# Substitutions in a minibinder against a HotDog ACOT-type protein

The target is a HotDog ACOT-type domain-containing protein from Verrucomicrobiota.

Target sequence: MQPAALVRKIMNNAISVRHEKTLLIRPEFLNHGGTVFGGYMMQWADDMAYNAASLAFPSAGFVTKLFGQFDFKAPVRGGDIVKIYSEVESRGTTSCKIQVWAINARTQAEVFRTFAVMVNVRDGKKVRLDEPLWNREGGFP

Starting binder sequence: SIRETYRQIKRLASMVINEARTAEQFVRLLRQMIVKYKQLIRQLEDAVRYGPFPSEELKEYVKQLIEVFKQAVRELQEEVRRLQ

Predicted complex (target, then binder):
Amino acid sequence: MQPAALVRKIMNNAISVRHEKTLLIRPEFLNHGGTVFGGYMMQWADDMAYNAASLAFPSAGFVTKLFGQFDFKAPVRGGDIVKIYSEVESRGTTSCKIQVWAINARTQAEVFRTFAVMVNVRDGKKVRLDEPLWNREGGFP
Amino acid sequence: SIRETYRQIKRLASMVINEARTAEQFVRLLRQMIVKYKQLIRQLEDAVRYGPFPSEELKEYVKQLIEVFKQAVRELQEEVRRLQ
């Protein structure tokens, strides 16, 4: 059923906005060998996941529950340009899953690809996610 | 409201997925979905133009969301053409 499958695809992708951040790799991010410390990459990935989740569900108070494996497939050196992407992949009752990946723009190499699980928490307890942004009454803030 | 328009889209989508059987039924429902998506896009564009936003990031997110819905309209229109 091609029409039903198309509509299923459209509705499943309704909150899947791809976010991009472009970073010039400065000397302060480098180890003594001239490549970027993995810890900075992980910090940038967490920021991208938080931003994707928080823009899709602006009333939520997200915390990072977990990240998938970070497999750094290519080194990143001073002067390189890194593009980091994130998008909401799916949602659960109190959480959402965010795909996060990075590309070295100069070499086109994938630097890493992972995911985060972001959980809506209030007063130390998991809280049900509301509907995405379009459920805000009267329009946008 | 934007919320009500999107709920109407969800109801139409459920009818396409769960109830429609014939090409005529699909075309009718897909055309209704197109109308409602265009209404949603207009409502979001009005929010971008007139609404205050707490951040430029949220405003940019809404602009990107508009493009996602415009792409949905294009895909639905193509499917209507294929069914006719």

All structures and outcomes here are computed predictions of the interface, not laboratory measurements.

1. The mutant with binder Ala72 to Phe is predicted to bind the target better than the starting design. Ala72, in helix 3, touches only target Ile10, whereas the phenyl ring also reaches Asn13 and Ala14. The added buried surface probably outweighs a salt bridge lost between binder Lys10 and target Glu131. This mutant becomes the current lead.

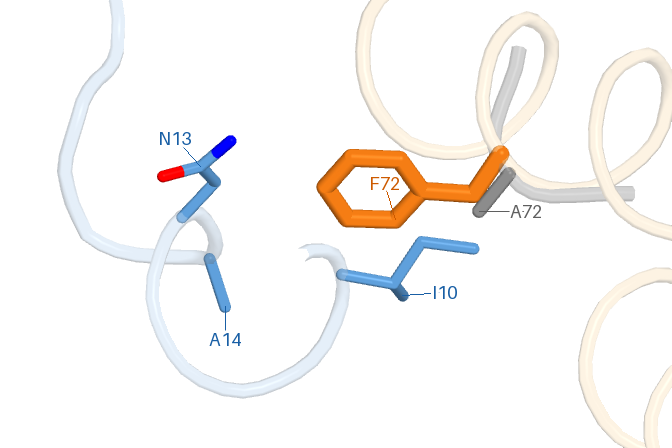
Ala72 to Phe beside target Ile10, Asn13 and Ala14, with the old side chain gray, the new one orange and target residues blue. Here and below, any dashes link polar atoms that lie close in one sampled model; only those that persist from model to model count as bonds in the text.

2. After Tyr37 to His, Leu44 to Ala and Gln64 to Asn, predicted affinity stands below that of the current lead. In helix 2, His37 loses the tyrosine's contact with target Ile10, and position 44 trades target Phe140 for Trp134. Asn64 stays against target Val17. The binder shifts and helix 1 leaves target Met11, perhaps because the smaller helix 2 side chains give less support.

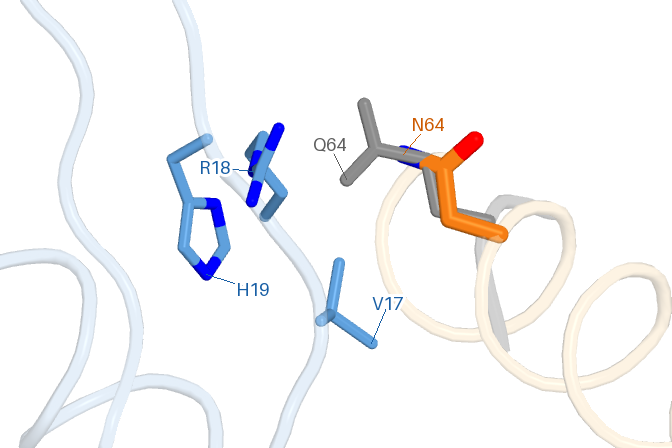
Gln64 to Asn, with target Val17, Arg18 and His19.

3. Against the current lead, Tyr37 to Trp, Leu58 to Tyr and Glu79 to Met are predicted to leave binding about unchanged. Trp37 still covers target Ile10, and Met79 still meets target Pro3 and Leu6. Tyr58, in helix 3, keeps target Leu133 and gains Pro58 but gives up Leu55 and Pro141. Gains and losses may cancel, and the lead stays.

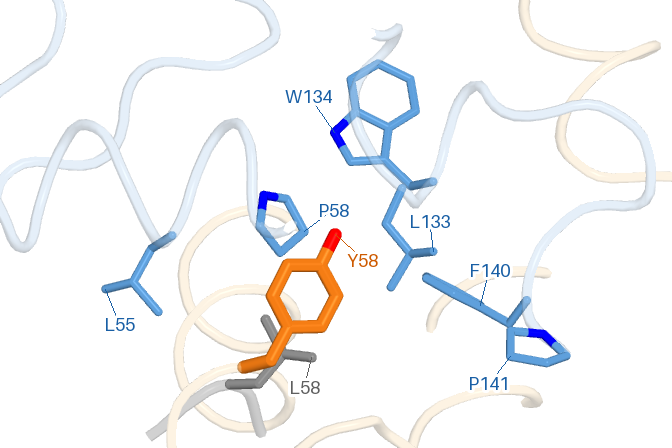
Leu58 to Tyr, with target Leu55, Pro58, Leu133, Phe140 and Pro141.

4. Carrying Phe69 to Arg, Phe72 to Leu and Leu83 to Trp, the modelled complex appears far less stable than the current lead. No reliable binding position emerges. In the lead, these helix 3 residues rest on target Trp134, the Ile10 patch and Pro3, respectively. A charge in nonpolar surroundings or loss of the ring at 72 could be responsible.

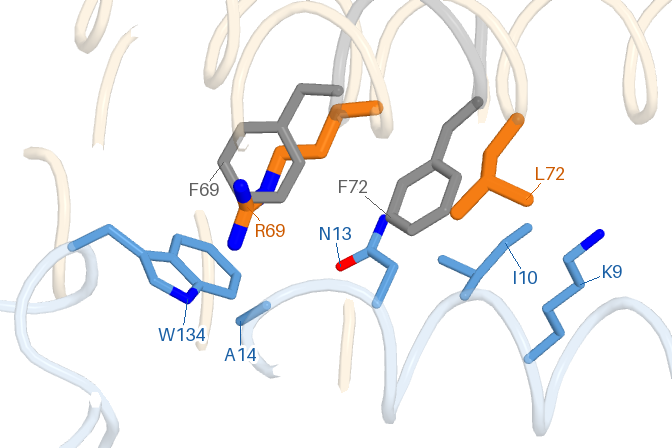
Phe72 to Leu and Phe69 to Arg, with target Ile10, Asn13, Ala14 and Trp134.

5. With Tyr61 to Val, Phe72 to Asn and Leu83 to Trp, recognition of the target is expected to deteriorate sharply. Tyr61, in helix 3, spans target Val17, His19, Leu55, Ala56 and Leu133, while valine reaches only Ser54 and Leu55. Asn72 keeps target Ile10 and hydrogen-bonds to Asn13 but loses Ala14. Trp83 stays on target Pro3, so the two lost rings are the likelier cause.

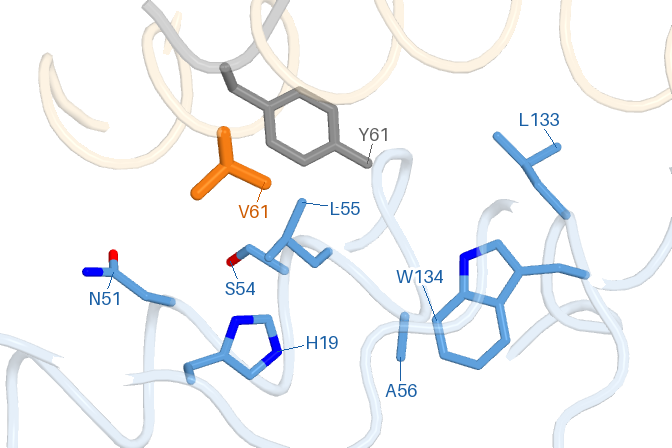
Tyr61 to Val, with target His19, Ser54, Leu55, Ala56 and Leu133.

6. With Tyr37 to Lys, Tyr61 to Ser and Leu76 to Phe included, the binder is predicted to underperform the current lead by a wide margin. Its placement is uncertain. Binder Tyr37 and Leu76 both adjoin target Ile10 in the lead, where a charge or extra bulk may fit badly. Serine is also probably too small to cover the surface under Tyr61.

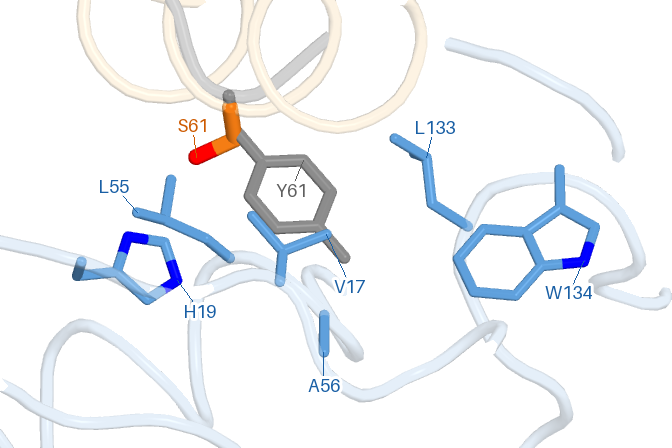
Tyr61 to Ser, overlaid on the lead's pose, with target Val17, His19, Leu55 and Ala56.

7. The mutant combining Arg3 to Lys, Phe26 to Ala and Phe72 to Ala is predicted to bind far worse, and it cannot be placed reliably on the target. In the lead, Arg3 meets target Asn135 and Glu137, Phe26 lies against target Pro3, and Phe72 covers the Ile10 patch. The starting design docks with Ala72, so the other substitutions likely add to the damage.

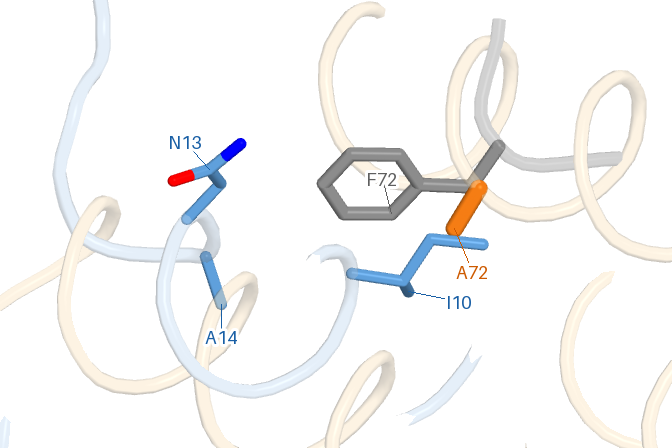
Phe72 to Ala, overlaid on the lead's pose, with target Ile10, Asn13 and Ala14.

8. After Pro54 to Glu, Leu58 to Tyr and Phe69 to Tyr, computed affinity stands above that of the current lead. Loop residue 54 keeps target Pro141 and adds backbone hydrogen bonds with it and Phe140, plausibly helped by the amide hydrogen that proline lacks. Tyr58 exchanges target Leu133 for Pro58 and Phe140, retaining Leu55 and Pro141. Tyr69 leaves target Trp134 and hydrogen-bonds to the Ala14 backbone. The salt bridge from binder Lys10 to target Glu131 also returns. No single substitution can be credited, and all three enter the new lead.

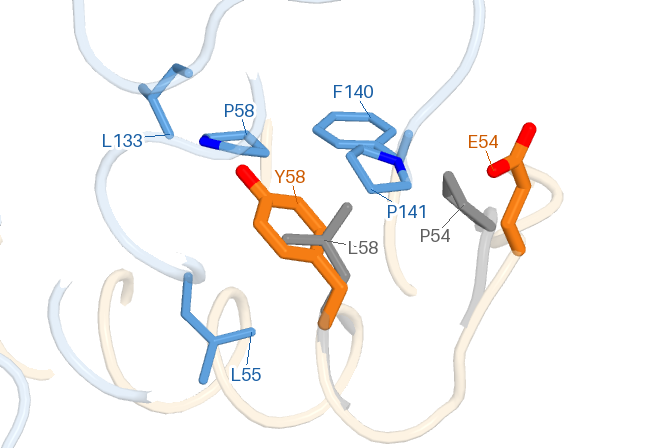
Leu58 to Tyr and Pro54 to Glu, with target Leu55, Pro58, Phe140 and Pro141.

9. Against the current lead, Tyr37 to Arg, Leu40 to Asn and Leu76 to Ala are predicted to make a much poorer binder. No dependable pose is found. Tyr37 and Leu76 both lose their bulky nonpolar character beside target Ile10. Leu40 only grazes target Leu133, but a polar replacement may weaken the binder's own core.

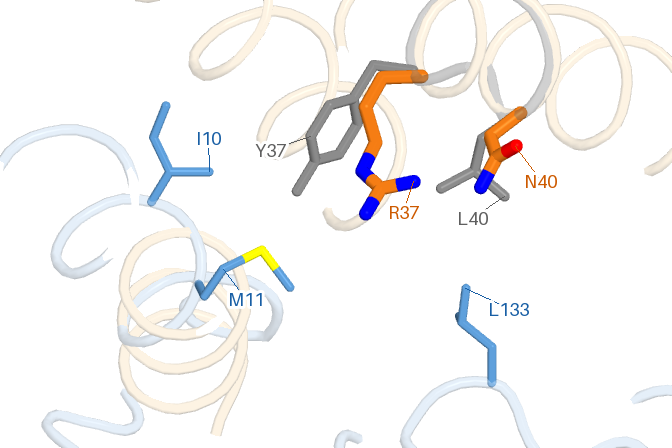
Tyr37 to Arg and Leu40 to Asn, overlaid on the lead's pose, with target Ile10, Met11 and Leu133.

10. Carrying Lys10 to Glu, Pro52 to Lys and Glu79 to Met, the predicted complex appears far less stable, with no trustworthy docking. Binder Lys10, in helix 1, pairs with target Glu131, so reversing its charge likely turns attraction into repulsion. The other substitutions are weaker suspects: Pro52 only brushes target Phe140, and Met79 is tolerated in mutant 3.

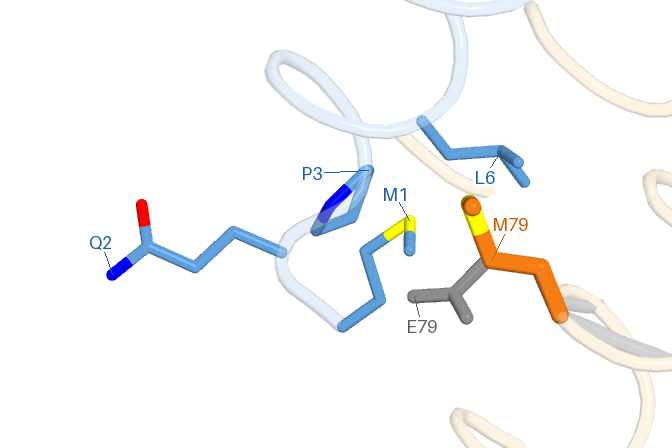
Glu79 to Met, overlaid on the lead's pose, with target Pro3 and Leu6.

11. With Pro52 to Lys alone, predicted recognition of the target continues essentially unaltered. Either loop residue makes only glancing contact with target Phe140, and binder Ile2 loses target Leu133 and Phe140 at no evident cost. This strengthens the case against Lys10 to Glu in mutant 10. The lead is retained.

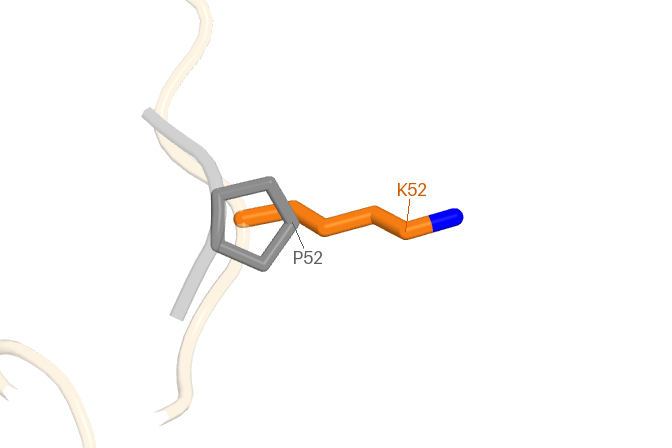
Pro52 to Lys, with no target residue close enough to be drawn.

12. With Tyr6 to Thr, the binder is expected to track the current lead closely. Tyr6, in helix 1, lies against target Met11, Ala14 and Pro132, while threonine makes no lasting contact. Binder Ile2 and Leu65 move from target Leu133 to Trp134, which may compensate. The ring seems dispensable, though the lead keeps it.

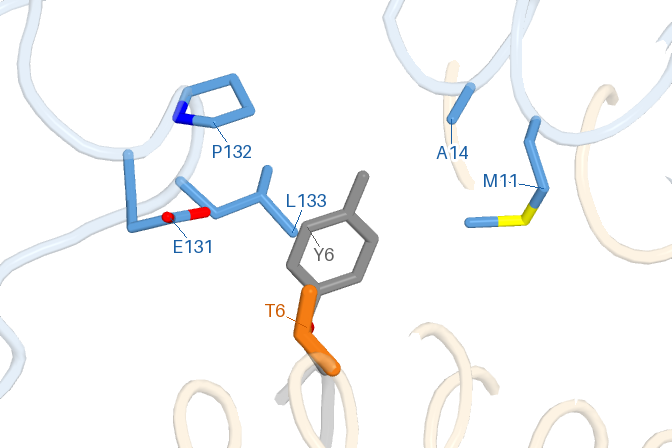
Tyr6 to Thr, with target Met11, Ala14 and Pro132.

13. The mutant with Arg3 to Tyr, Met33 to Leu and Glu57 to Arg is expected to bind far worse. Tyr3 loses the arginine's contact with target Trp134, and binder Tyr58 leaves target Phe140. Leu33 and Arg57 keep their predecessors' target partners, Val7 and Leu55. Looser contact with the target's tail may contribute, but hardly explains so large a drop.

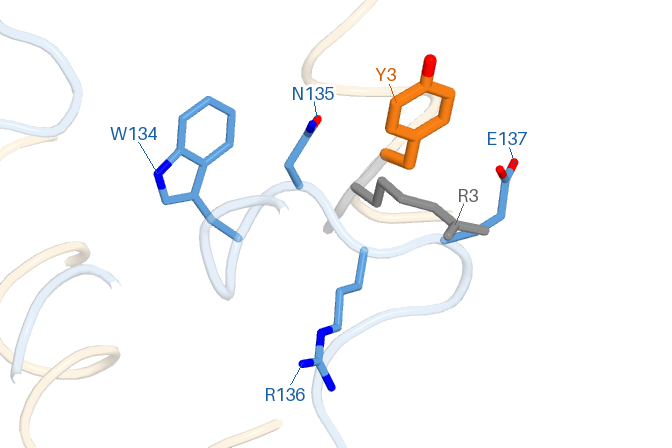
Arg3 to Tyr, with target Trp134, Asn135, Arg136 and Glu137.

14. After Phe26 to Tyr, Tyr61 to His and Phe72 to Tyr, modelled affinity stands far below that of the current lead. Tyr26 leaves target Pro3 and only skims Ala4. His61 keeps target Val17 and Leu55 but loses His19 and Ala56. Tyr72 keeps target Ile10 and hydrogen-bonds to the Asn13 backbone but loses Ala14. These more polar rings apparently fit less well, although their effects cannot be separated.

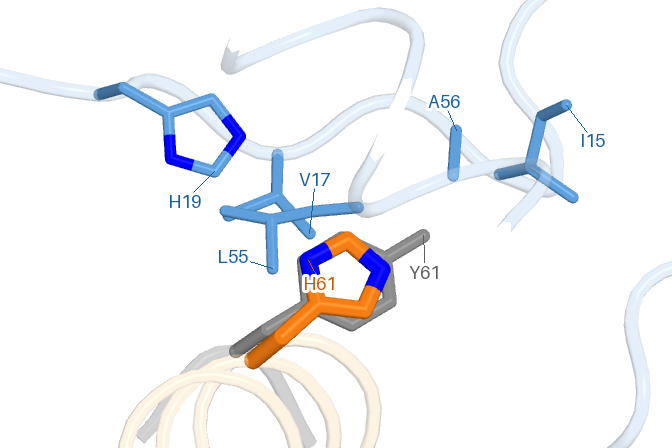
Tyr61 to His, with target Val17, His19, Leu55 and Ala56.

15. Against the current lead, Glu54 to Ala, Tyr58 to Leu and Tyr69 to Phe are predicted to give a much poorer binder. Ala54 retains backbone bonding to target Pro141 but not Phe140. Leu58 loses target Pro58 and Pro141, and Phe69 cannot hydrogen-bond to target Ala14. This largely undoes mutant 8 and supports the joint value of its substitutions.

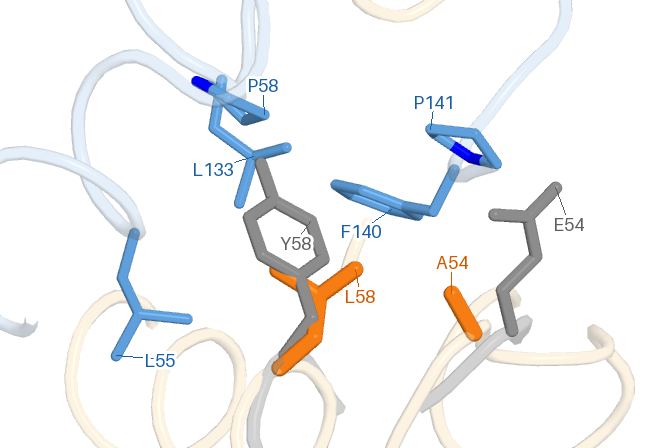
Tyr58 to Leu and Glu54 to Ala, with target Leu55, Pro58, Phe140 and Pro141.

16. Carrying Ile17 to Lys, the computed complex appears less stable than the current lead. Ile17, in helix 1, sits against target Val7 and Arg8. Lysine instead meets target Met11, which binder Ile9 and Ala13 lose as the pose changes. A positive charge probably suits neither the nonpolar valine nor the like-charged arginine.

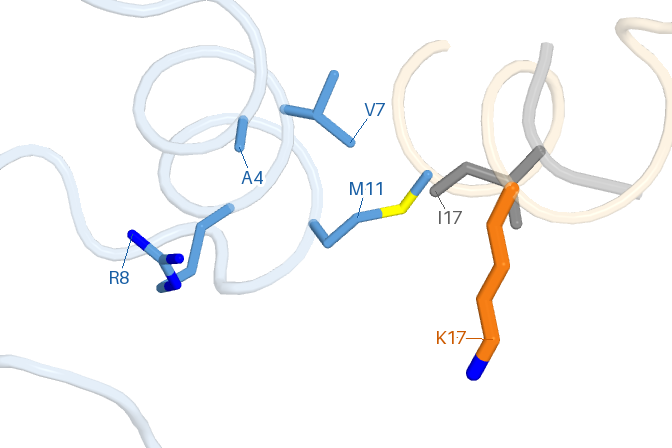
Ile17 to Lys, with target Val7, Arg8 and Met11.

17. With Val16 to Phe, Glu79 to Phe and Leu83 to Phe, recognition of the target is expected to deteriorate. Position 16 moves from target Val7 to Ile10. Phe79 keeps target Pro3 and Leu6, but Phe83 loses Pro3. The binder repositions, again taking its Ile9 and Ala13 off target Met11, which suggests that the added bulk fits poorly along this target helix.

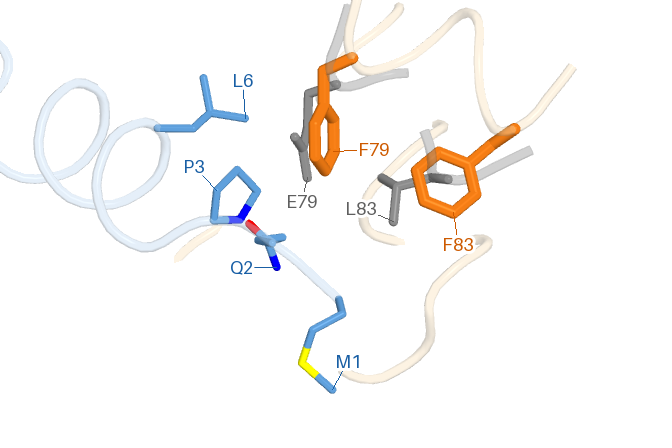
Glu79 to Phe and Leu83 to Phe, with the old binder overlaid on the new pose, beside target Pro3 and Leu6.

18. With Pro52 to Lys, Glu57 to Asn and Tyr69 to Met included, the binder is predicted to outbind the current lead. Lys52 now forms a backbone hydrogen bond with target Phe140. Asn57 has slighter contact with target Leu55 than the glutamate does. Met69 gives up the hydrogen bond to target Ala14 and only brushes Ala14 and Leu133, so that bond appears unnecessary. Because Lys52 alone is neutral in mutant 11, the gain probably involves the other substitutions, though their contacts do not explain it. All three pass into the new lead.

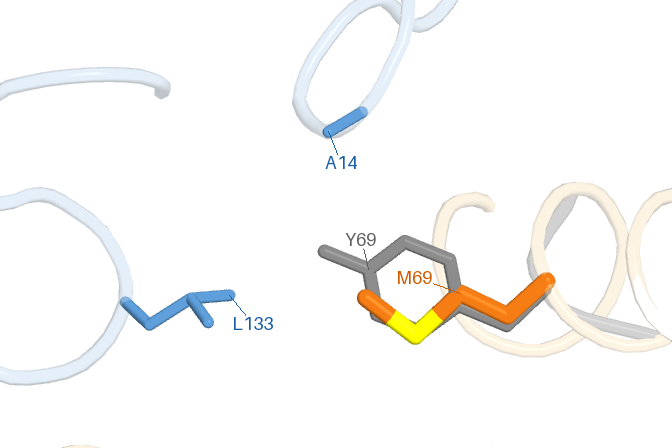
Tyr69 to Met, with target Ala14 and Leu133.

19. The Arg3 to Phe mutant is predicted to bind worse than the current lead. Arg3, in helix 1, lies against target Trp134, whereas phenylalanine meets target Glu131. Arginine plausibly suits a tryptophan flanked by acidic residues better than an uncharged ring does, in keeping with Tyr3 in mutant 13. The lead keeps Arg3.

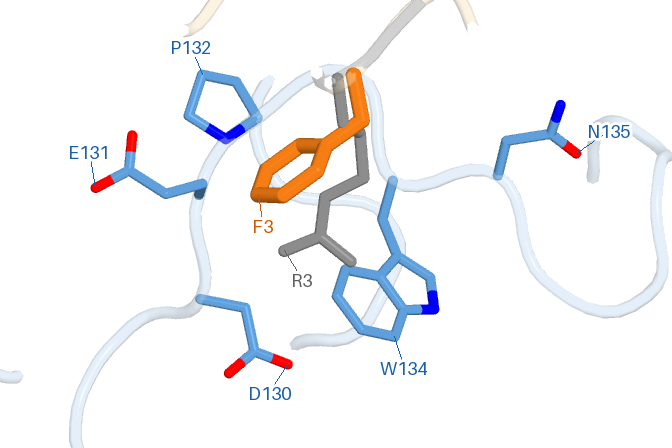
Arg3 to Phe, with target Asp130, Glu131 and Trp134.

The best design overall is mutant 18, predicted to bind far better than the starting design. It carries Pro52 to Lys, Pro54 to Glu, Glu57 to Asn, Leu58 to Tyr, Phe69 to Met and Ala72 to Phe.

Final binder sequence: SIRETYRQIKRLASMVINEARTAEQFVRLLRQMIVKYKQLIRQLEDAVRYGKFESENYKEYVKQLIEVMKQFVRELQEEVRRLQ

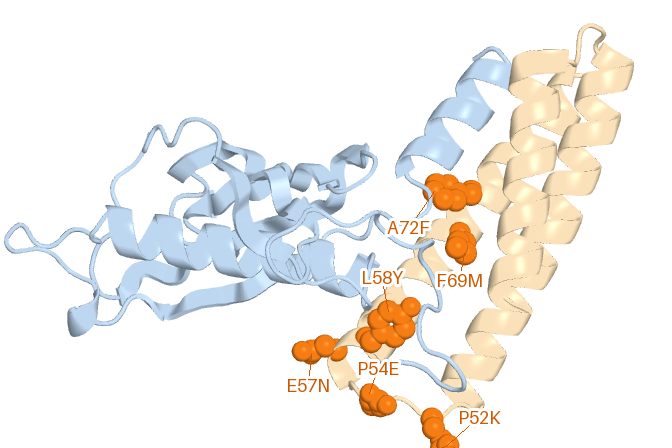
The final complex, with the target pale blue, the binder pale orange and side chains that differ from the start shown as orange spheres.

The predictions favor close nonpolar coverage of the target's N-terminal helix. Binder Phe72, the only gain traced to a single substitution, joins Tyr37 and Leu76 around target Ile10. Binder Val16, Ile17 and Met33 cover target Val7, Ile9 and Ala13 meet target Met11, and Phe26 and Leu83 meet target Pro3. Around target Leu55, the favored binder residues are tyrosines at 58 and 61.

At the target's tail, the predictions favor a binder loop, residues 52 to 55, whose backbone hydrogen-bonds with target Phe140 and Pro141. They also favor positive side chains on helix 1, with Arg3 against target Trp134 and Arg7 and Lys10 paired with target Glu131. Binder positions 6 and 79 appear tolerant, and position 69 needs no hydrogen bond.

The predictions disfavor lysine at binder position 17 and phenylalanine at 3. On evidence from combined substitutions, they also disfavor an acid at 10, a charge at 37, smaller or more polar residues at 26, 61 and 72, and added bulk at 16 and 83.